The target is a CD-NTase-associated protein 12/Pycsar effector protein TIR domain-containing protein from Bacillota.

Target sequence: MNSRELLELEQNPYILLFLDNLYKKRICEYHDLFNSWTNCFIEAGIQVFIVKKEIKDKRDLNPNFIYIDSCDNEVYSDFHIYQKKSIFGKEQIIYKSCFFVIYESKILKEFKRINQLTLEKALFLAIDKKNEKNNKKIKKMIDMNKKL

Starting binder sequence: SEEYFRYEIMRIIIYLEDLVADDPEARRGVAEVRRAFEAGAPLRELIEFLLRVARKIQAERRRRGVPPGSLADIFLSHAERLREEFEEWERRR

In silico complex, binder last:
Amino acid sequence: MNSRELLELEQNPYILLFLDNLYKKRICEYHDLFNSWTNCFIEAGIQVFIVKKEIKDKRDLNPNFIYIDSCDNEVYSDFHIYQKKSIFGKEQIIYKSCFFVIYESKILKEFKRINQLTLEKALFLAIDKKNEKNNKKIKKMIDMNKKL
Amino acid sequence: SEEYFRYEIMRIIIYLEDLVADDPEARRGVAEVRRAFEAGAPLRELIEFLLRVARKIQAERRRRGVPPGSLADIFLSHAERLREEFEEWERRR
């Protein structure tokens, strides 16, 4: 799956998490934190997509999330997941971002850390964009009635 | 500014209206806040009213078995932060 496809997974605002590029110690912690927000995502109608290349045990998956088990290597650079730097002639990988709020094929916000505060900010941003669409529809219907 | 607080209050009213769309009692409470907003009630009165309604919604959902970290919890937390911002803004005036 390429970067364009990852920006076009859903028509409504959605969350995209790159789980494979996190430190081993944090992968379970971050997945558990997203799992603890499942009811919020369902209630808000916000789909969570998780990029994870190797799924060894399907029982560990959240049935309410959509898992993507392959993506092109260019995606990681395009989404700023990491950046390769040469420091004293030695290549180092610096991790930049791990999850995103996406709408209309655009990254609305990228986040470097996963915690209660960043999940809340991501959720509110997604809800705001979802409501903005509905408000525009209502205003459009009102304007049509005035022209009659 | 006063315009900022009115905008944020209306945002939270809309969030709560969506959340409680299928709960007639909660809908009446949110509608009362909206009516006060549309009537031009003072900001302090609106924020306190919004918080009372948001707290009632959160408590009722918790009583029904909705776990912590639900939308009701998050909207209430957002409203509480708005009150903190309002109190700081008033202090600076």

Nothing here was measured; all structures and effects on binding are computed predictions.

The first candidate changed the binder's tyrosine 15 to aspartate. This helix 1 tyrosine lay against the target's Phe124 and Ile127 and hydrogen-bonded to its Asp128. Following the mutation, the complex was predicted to be far less stable. No reliable pose emerged, probably because aspartate gave up the ring's nonpolar surface and brought a negative charge near Asp128.

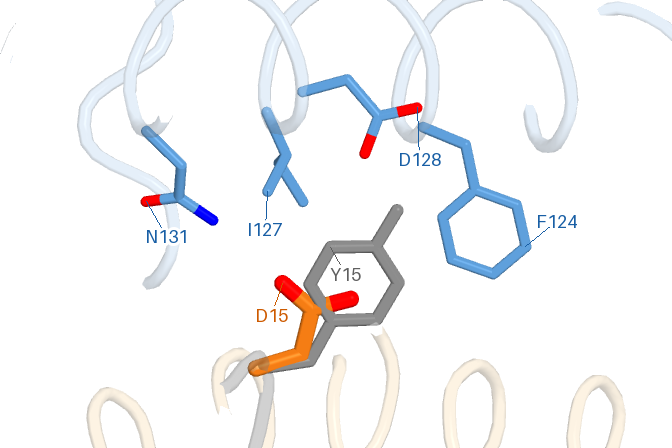
Tyrosine 15 to aspartate, laid onto the earlier pose near target Phe124, Ile127 and Asp128, with the old side chain gray, the new one orange and target residues blue. Each close-up shows one of several predicted models, with close polar atoms joined by dashes; some don't hold up in repeat predictions, and the text doesn't count them.

The next candidate changed leucine 71 to tyrosine in binder helix 4. The leucine touched the target's Cys40, Glu43 and Ala44 and made a backbone hydrogen bond to Glu43. The predicted verdict for binding was severe impairment. The binder could not be placed with confidence, suggesting that a long, rigid ring fitted this spot poorly.

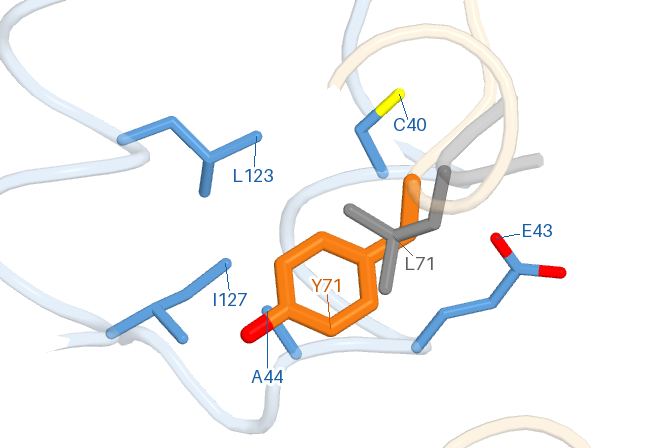
Leucine 71 to tyrosine, laid onto the earlier pose near target Cys40, Glu43 and Ala44.

Also in helix 4, phenylalanine 75 to tryptophan enlarged a ring resting on the target's Phe124 and Ile127. This variant's predicted binding underperformed the best design so far, still the starting one. Tryptophan kept both partners, while binder Arg11 gained packing on target Asp128 and binder Ser77 a hydrogen bond to target Glu120. These contacts did not explain the decline.

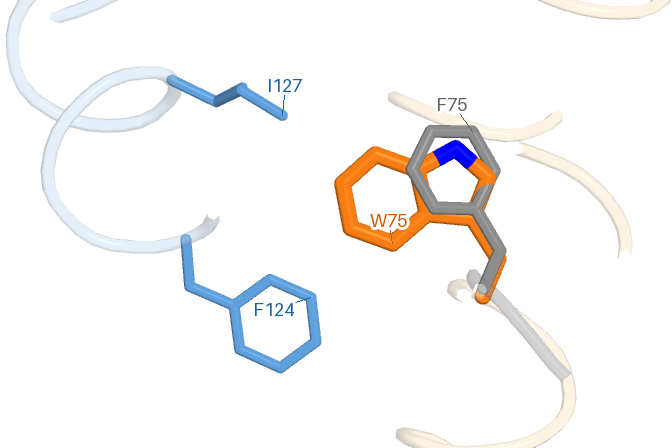
Phenylalanine 75 to tryptophan beside target Phe124 and Ile127, with the old binder laid onto the new pose.

Leucine 71 to serine put a small polar group where the binder had met the target's Cys40, Glu43 and Ala44. Carrying it, the binder was predicted to be greatly impaired in binding, and it found no dependable pose. Together with the tyrosine result, this suggested a need for a medium-sized, nonpolar side chain.

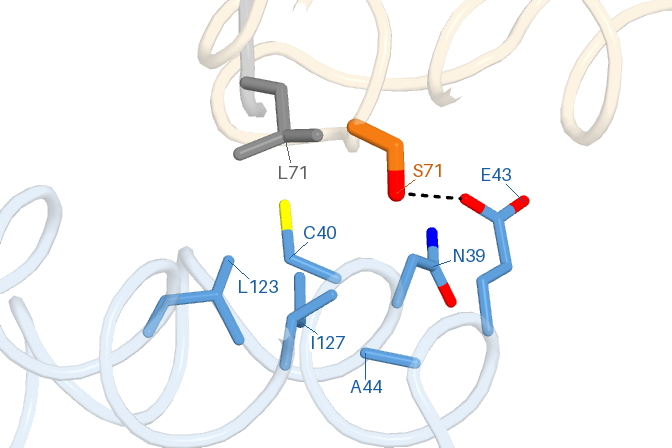
Leucine 71 to serine near target Cys40, Glu43 and Ala44.

One candidate combined arginine 11 to tyrosine with glycine 69 to isoleucine. The helix 1 arginine formed a salt bridge with target Asp128, and the glycine, in a loop, only grazed target Cys40. With both mutations, predicted recognition of the target improved greatly, making this the best design so far.

Tyr11 hydrogen-bonded to Asp128 and lay against it and the target's Phe124 and Ile138. Ile69 rested on target Trp37 and formed backbone-to-backbone hydrogen bonds with Ser36 and Cys40. Binder Tyr15 traded Phe124 and Asp128 for the target's Asn131 and the backbone of Ile127, while binder Phe37 reached target Asn145. Added nonpolar burial and an anchored loop were plausible causes, but this candidate could not divide the credit.

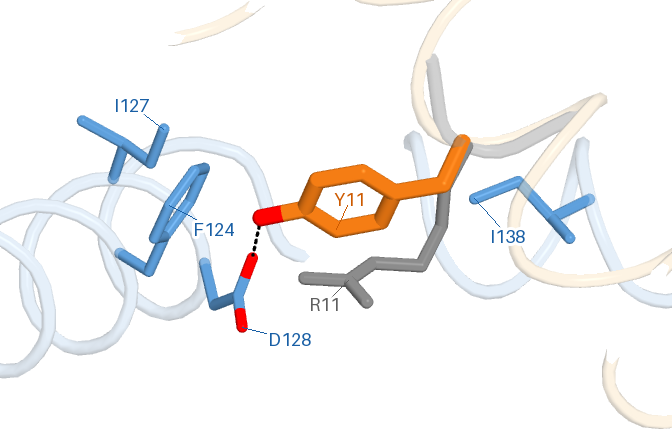
Arginine 11 to tyrosine near target Phe124, Asp128 and Ile138, with the old binder laid onto the new pose.

Building on that design, tyrosine 11 to phenylalanine was paired with leucine 71 to phenylalanine. The tyrosine had hydrogen-bonded to target Asp128, and the leucine had sat against target Glu43 and Ala44. When modelled, the pair appeared to impair binding severely. No trustworthy pose remained. The missing hydroxyl, another ring at position 71, or both could have been responsible.

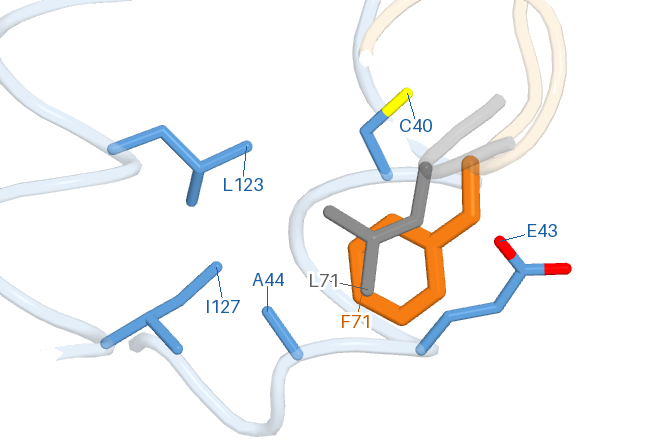
Leucine 71 to phenylalanine near target Cys40, Glu43 and Ala44.

Another pair was tyrosine 15 to asparagine and isoleucine 74 to leucine. The tyrosine touched the target's Ile127 and Asn131, and the helix 4 isoleucine its Trp37, Leu123 and Phe124. Following these mutations, the complex was predicted to be less stable than with the best design so far.

Asn15 scarcely reached its neighbours, and Leu74 exchanged Leu123 for target Glu120. Binder Glu3 gained contact with target Ile142 but approached the like-charged Asp143, and binder Tyr11, Ile14 and Phe37 each lost some packing. Shortening residue 15 may have cost useful surface, as with aspartate, though neither mutation was tested alone.

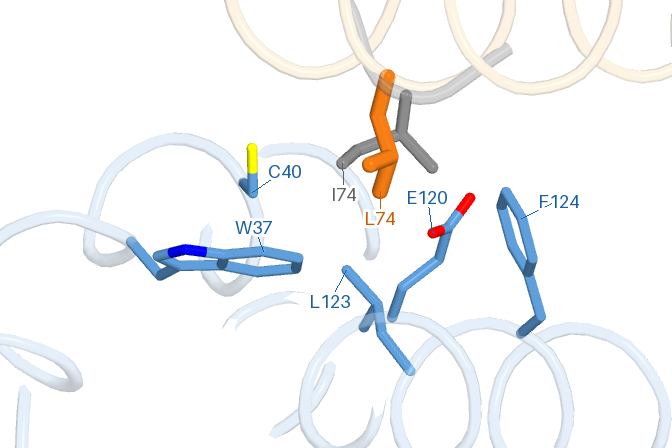
Isoleucine 74 to leucine among target Trp37, Glu120, Leu123 and Phe124.

Alanine 39 to glycine removed a methyl group from binder helix 2, where the alanine just brushed target Leu148. The predicted verdict was essentially no change, and the alanine was kept. Glycine brushed Leu148 too, suggesting that the methyl contributed little. Elsewhere, binder Arg34 met target Met141, and binder Pro67 lost a backbone hydrogen bond to target Asn39.

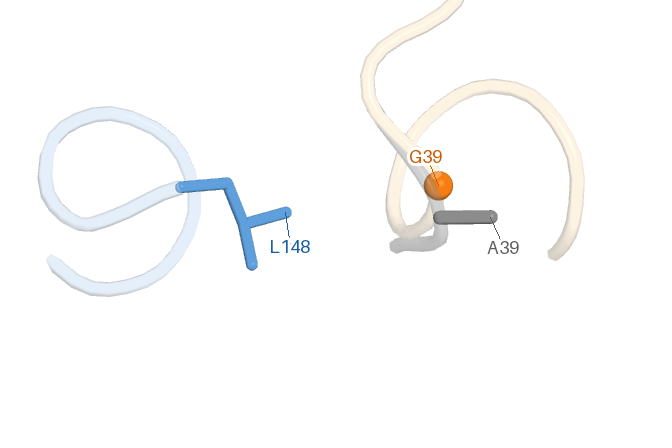
Alanine 39 to glycine beside target Leu148.

Isoleucine 13 to valine shortened a helix 1 residue that had no consistent contact with the target. This variant's predicted binding paralleled the best design so far, which was retained. Valine also stayed clear of the target, probably explaining the tolerance. The same shifts at binder Arg34 and Pro67 recurred, so they seemed to matter little.

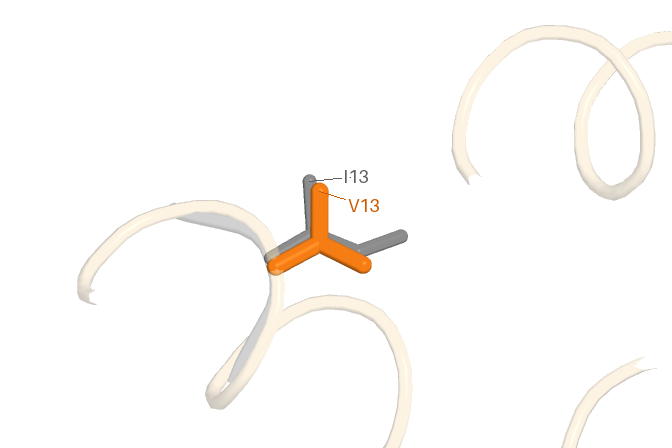
Isoleucine 13 to valine, with no target residue close enough to be drawn.

Isoleucine 69 to glycine restored the original loop residue while keeping Tyr11. The isoleucine had touched target Trp37 and paired its backbone with target Ser36 and Cys40. Carrying glycine, the binder was predicted to bind far worse, and its placement became uncertain. Tyr11 alone therefore did not sustain the earlier gain. Isoleucine probably both covered Trp37 and restrained the loop for backbone pairing.

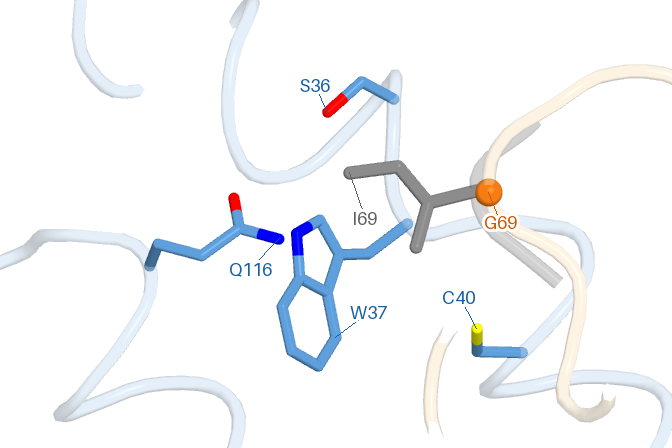
Isoleucine 69 to glycine near target Ser36, Trp37 and Cys40.

Leucine 19 to histidine altered a helix 1 residue that made only glancing contact with target Glu43. With this mutation, predicted recognition deteriorated sharply, leaving no convincing pose. So faint a contact could not explain the result; a polar ring may have disturbed the binder's own packing.

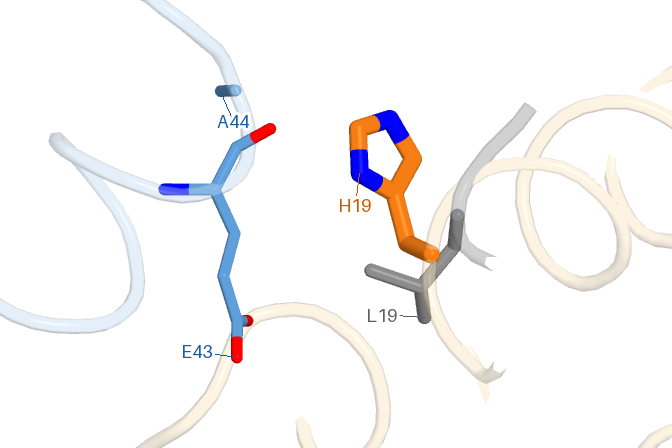
Leucine 19 to histidine near target Glu43 and Ala44.

Isoleucine 69 to methionine came together with histidine 78 to isoleucine. The loop isoleucine engaged the target's Ser36, Trp37 and Cys40, and the helix 4 histidine leaned on its Phe124. In the model, the combination appeared to impair binding greatly.

Met69 kept Trp37 and the backbone bond to Cys40 but lost the one to Ser36, while Ile78 still touched Phe124. Unbranched methionine may have held the loop less firmly, or isoleucine may have suited position 78 poorly; the effects could not be separated.

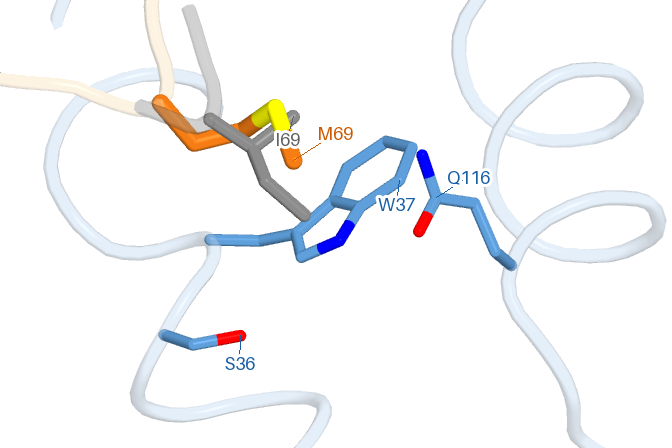
Isoleucine 69 to methionine near target Ser36, Trp37 and Gln116.

Proline 67 to alanine changed a loop residue that touched target Asn39 and hydrogen-bonded to it through the backbone. Following the mutation, the complex was predicted to be about equally stable, and proline stayed. Alanine preserved the hydrogen bond without the packing, so the ring seemed dispensable.

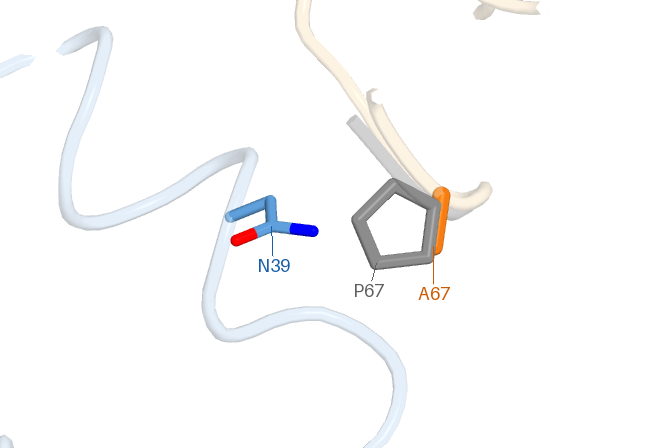
Proline 67 to alanine beside target Asn39.

Histidine 78 to lysine, made on its own, replaced the ring leaning on target Phe124. The predicted verdict was improvement, and this became the best design so far. Lysine still lay against Phe124, binder Arg34 met target Met141, and binder Tyr15 lost its hydrogen bond to the backbone of target Ile127. These shifts offered no clear explanation, although lysine's positive charge may have suited a surface bearing the target's Glu120.

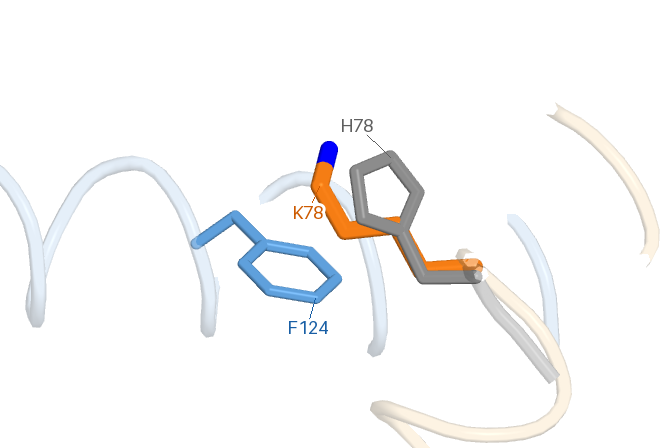
Histidine 78 to lysine beside target Phe124.

With Lys78 in place, methionine 10 to alanine trimmed a helix 1 side chain lying on the target's Ile138 and Met141. This variant's predicted binding outperformed the best design so far, and the mutation was kept.

Ala10 retained only Met141. However, binder Ile13 now reached Met141, binder Arg6 hydrogen-bonded to target Asn145, and binder Tyr15 regained its bond to Ile127, although a salt bridge from binder Glu3 to target Lys146 disappeared. Removing bulk may have let helix 1 settle more snugly against the target.

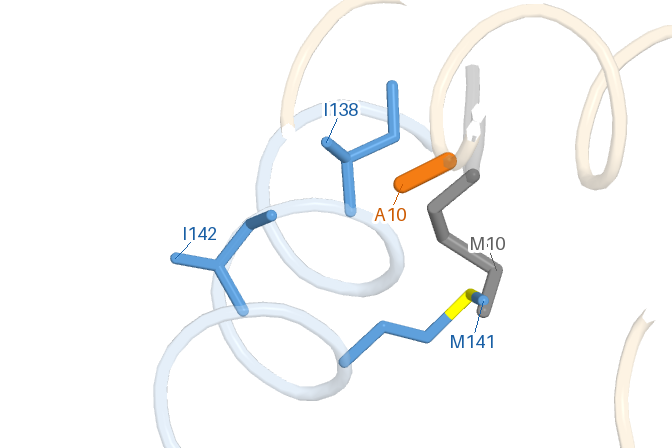
Methionine 10 to alanine near target Ile138, Met141 and Ile142.

The best design overall thus carried methionine 10 to alanine, arginine 11 to tyrosine, glycine 69 to isoleucine and histidine 78 to lysine. It had a confidently modelled interface and was predicted to bind far better than the start.

Final binder sequence: SEEYFRYEIAYIIIYLEDLVADDPEARRGVAEVRRAFEAGAPLRELIEFLLRVARKIQAERRRRGVPPISLADIFLSKAERLREEFEEWERRR

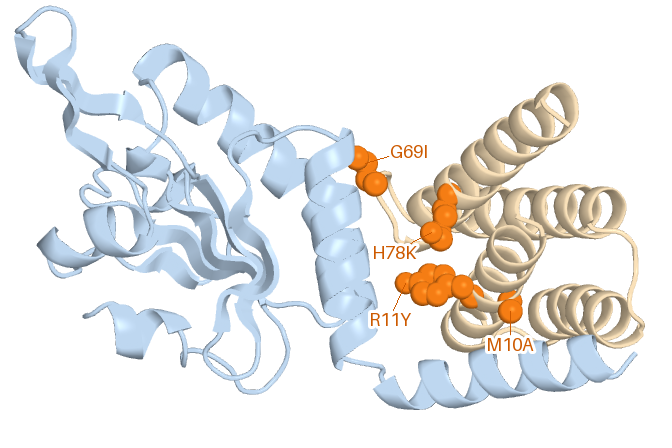
The final complex, with the target pale blue, the binder pale orange and side chains that differ from the start as orange spheres.

For this target, the predictions favored nonpolar coverage of its Trp37, Phe124 and Ile127, edged by polar contacts. In the binder's loop and helix 4, that meant isoleucine at 69 with its backbone paired to the target, leucine at 71, phenylalanine over tryptophan at 75, and lysine over histidine at 78. Binder Ile74 helped cover this surface, while Arg61 and Arg81 formed salt bridges with target Glu43 and Glu120, though none of these was tested alone.

In binder helix 1, the predictions favored tyrosine at 15, a small residue at 10 facing target Met141, and, in company with Ile69, tyrosine at 11 beside target Asp128. Binder positions 13, 39 and 67 tolerated the smaller residues tried. The predictions argued against short polar residues at 15, histidine in place of leucine at 19, glycine at 69, and either aromatic rings or serine at 71.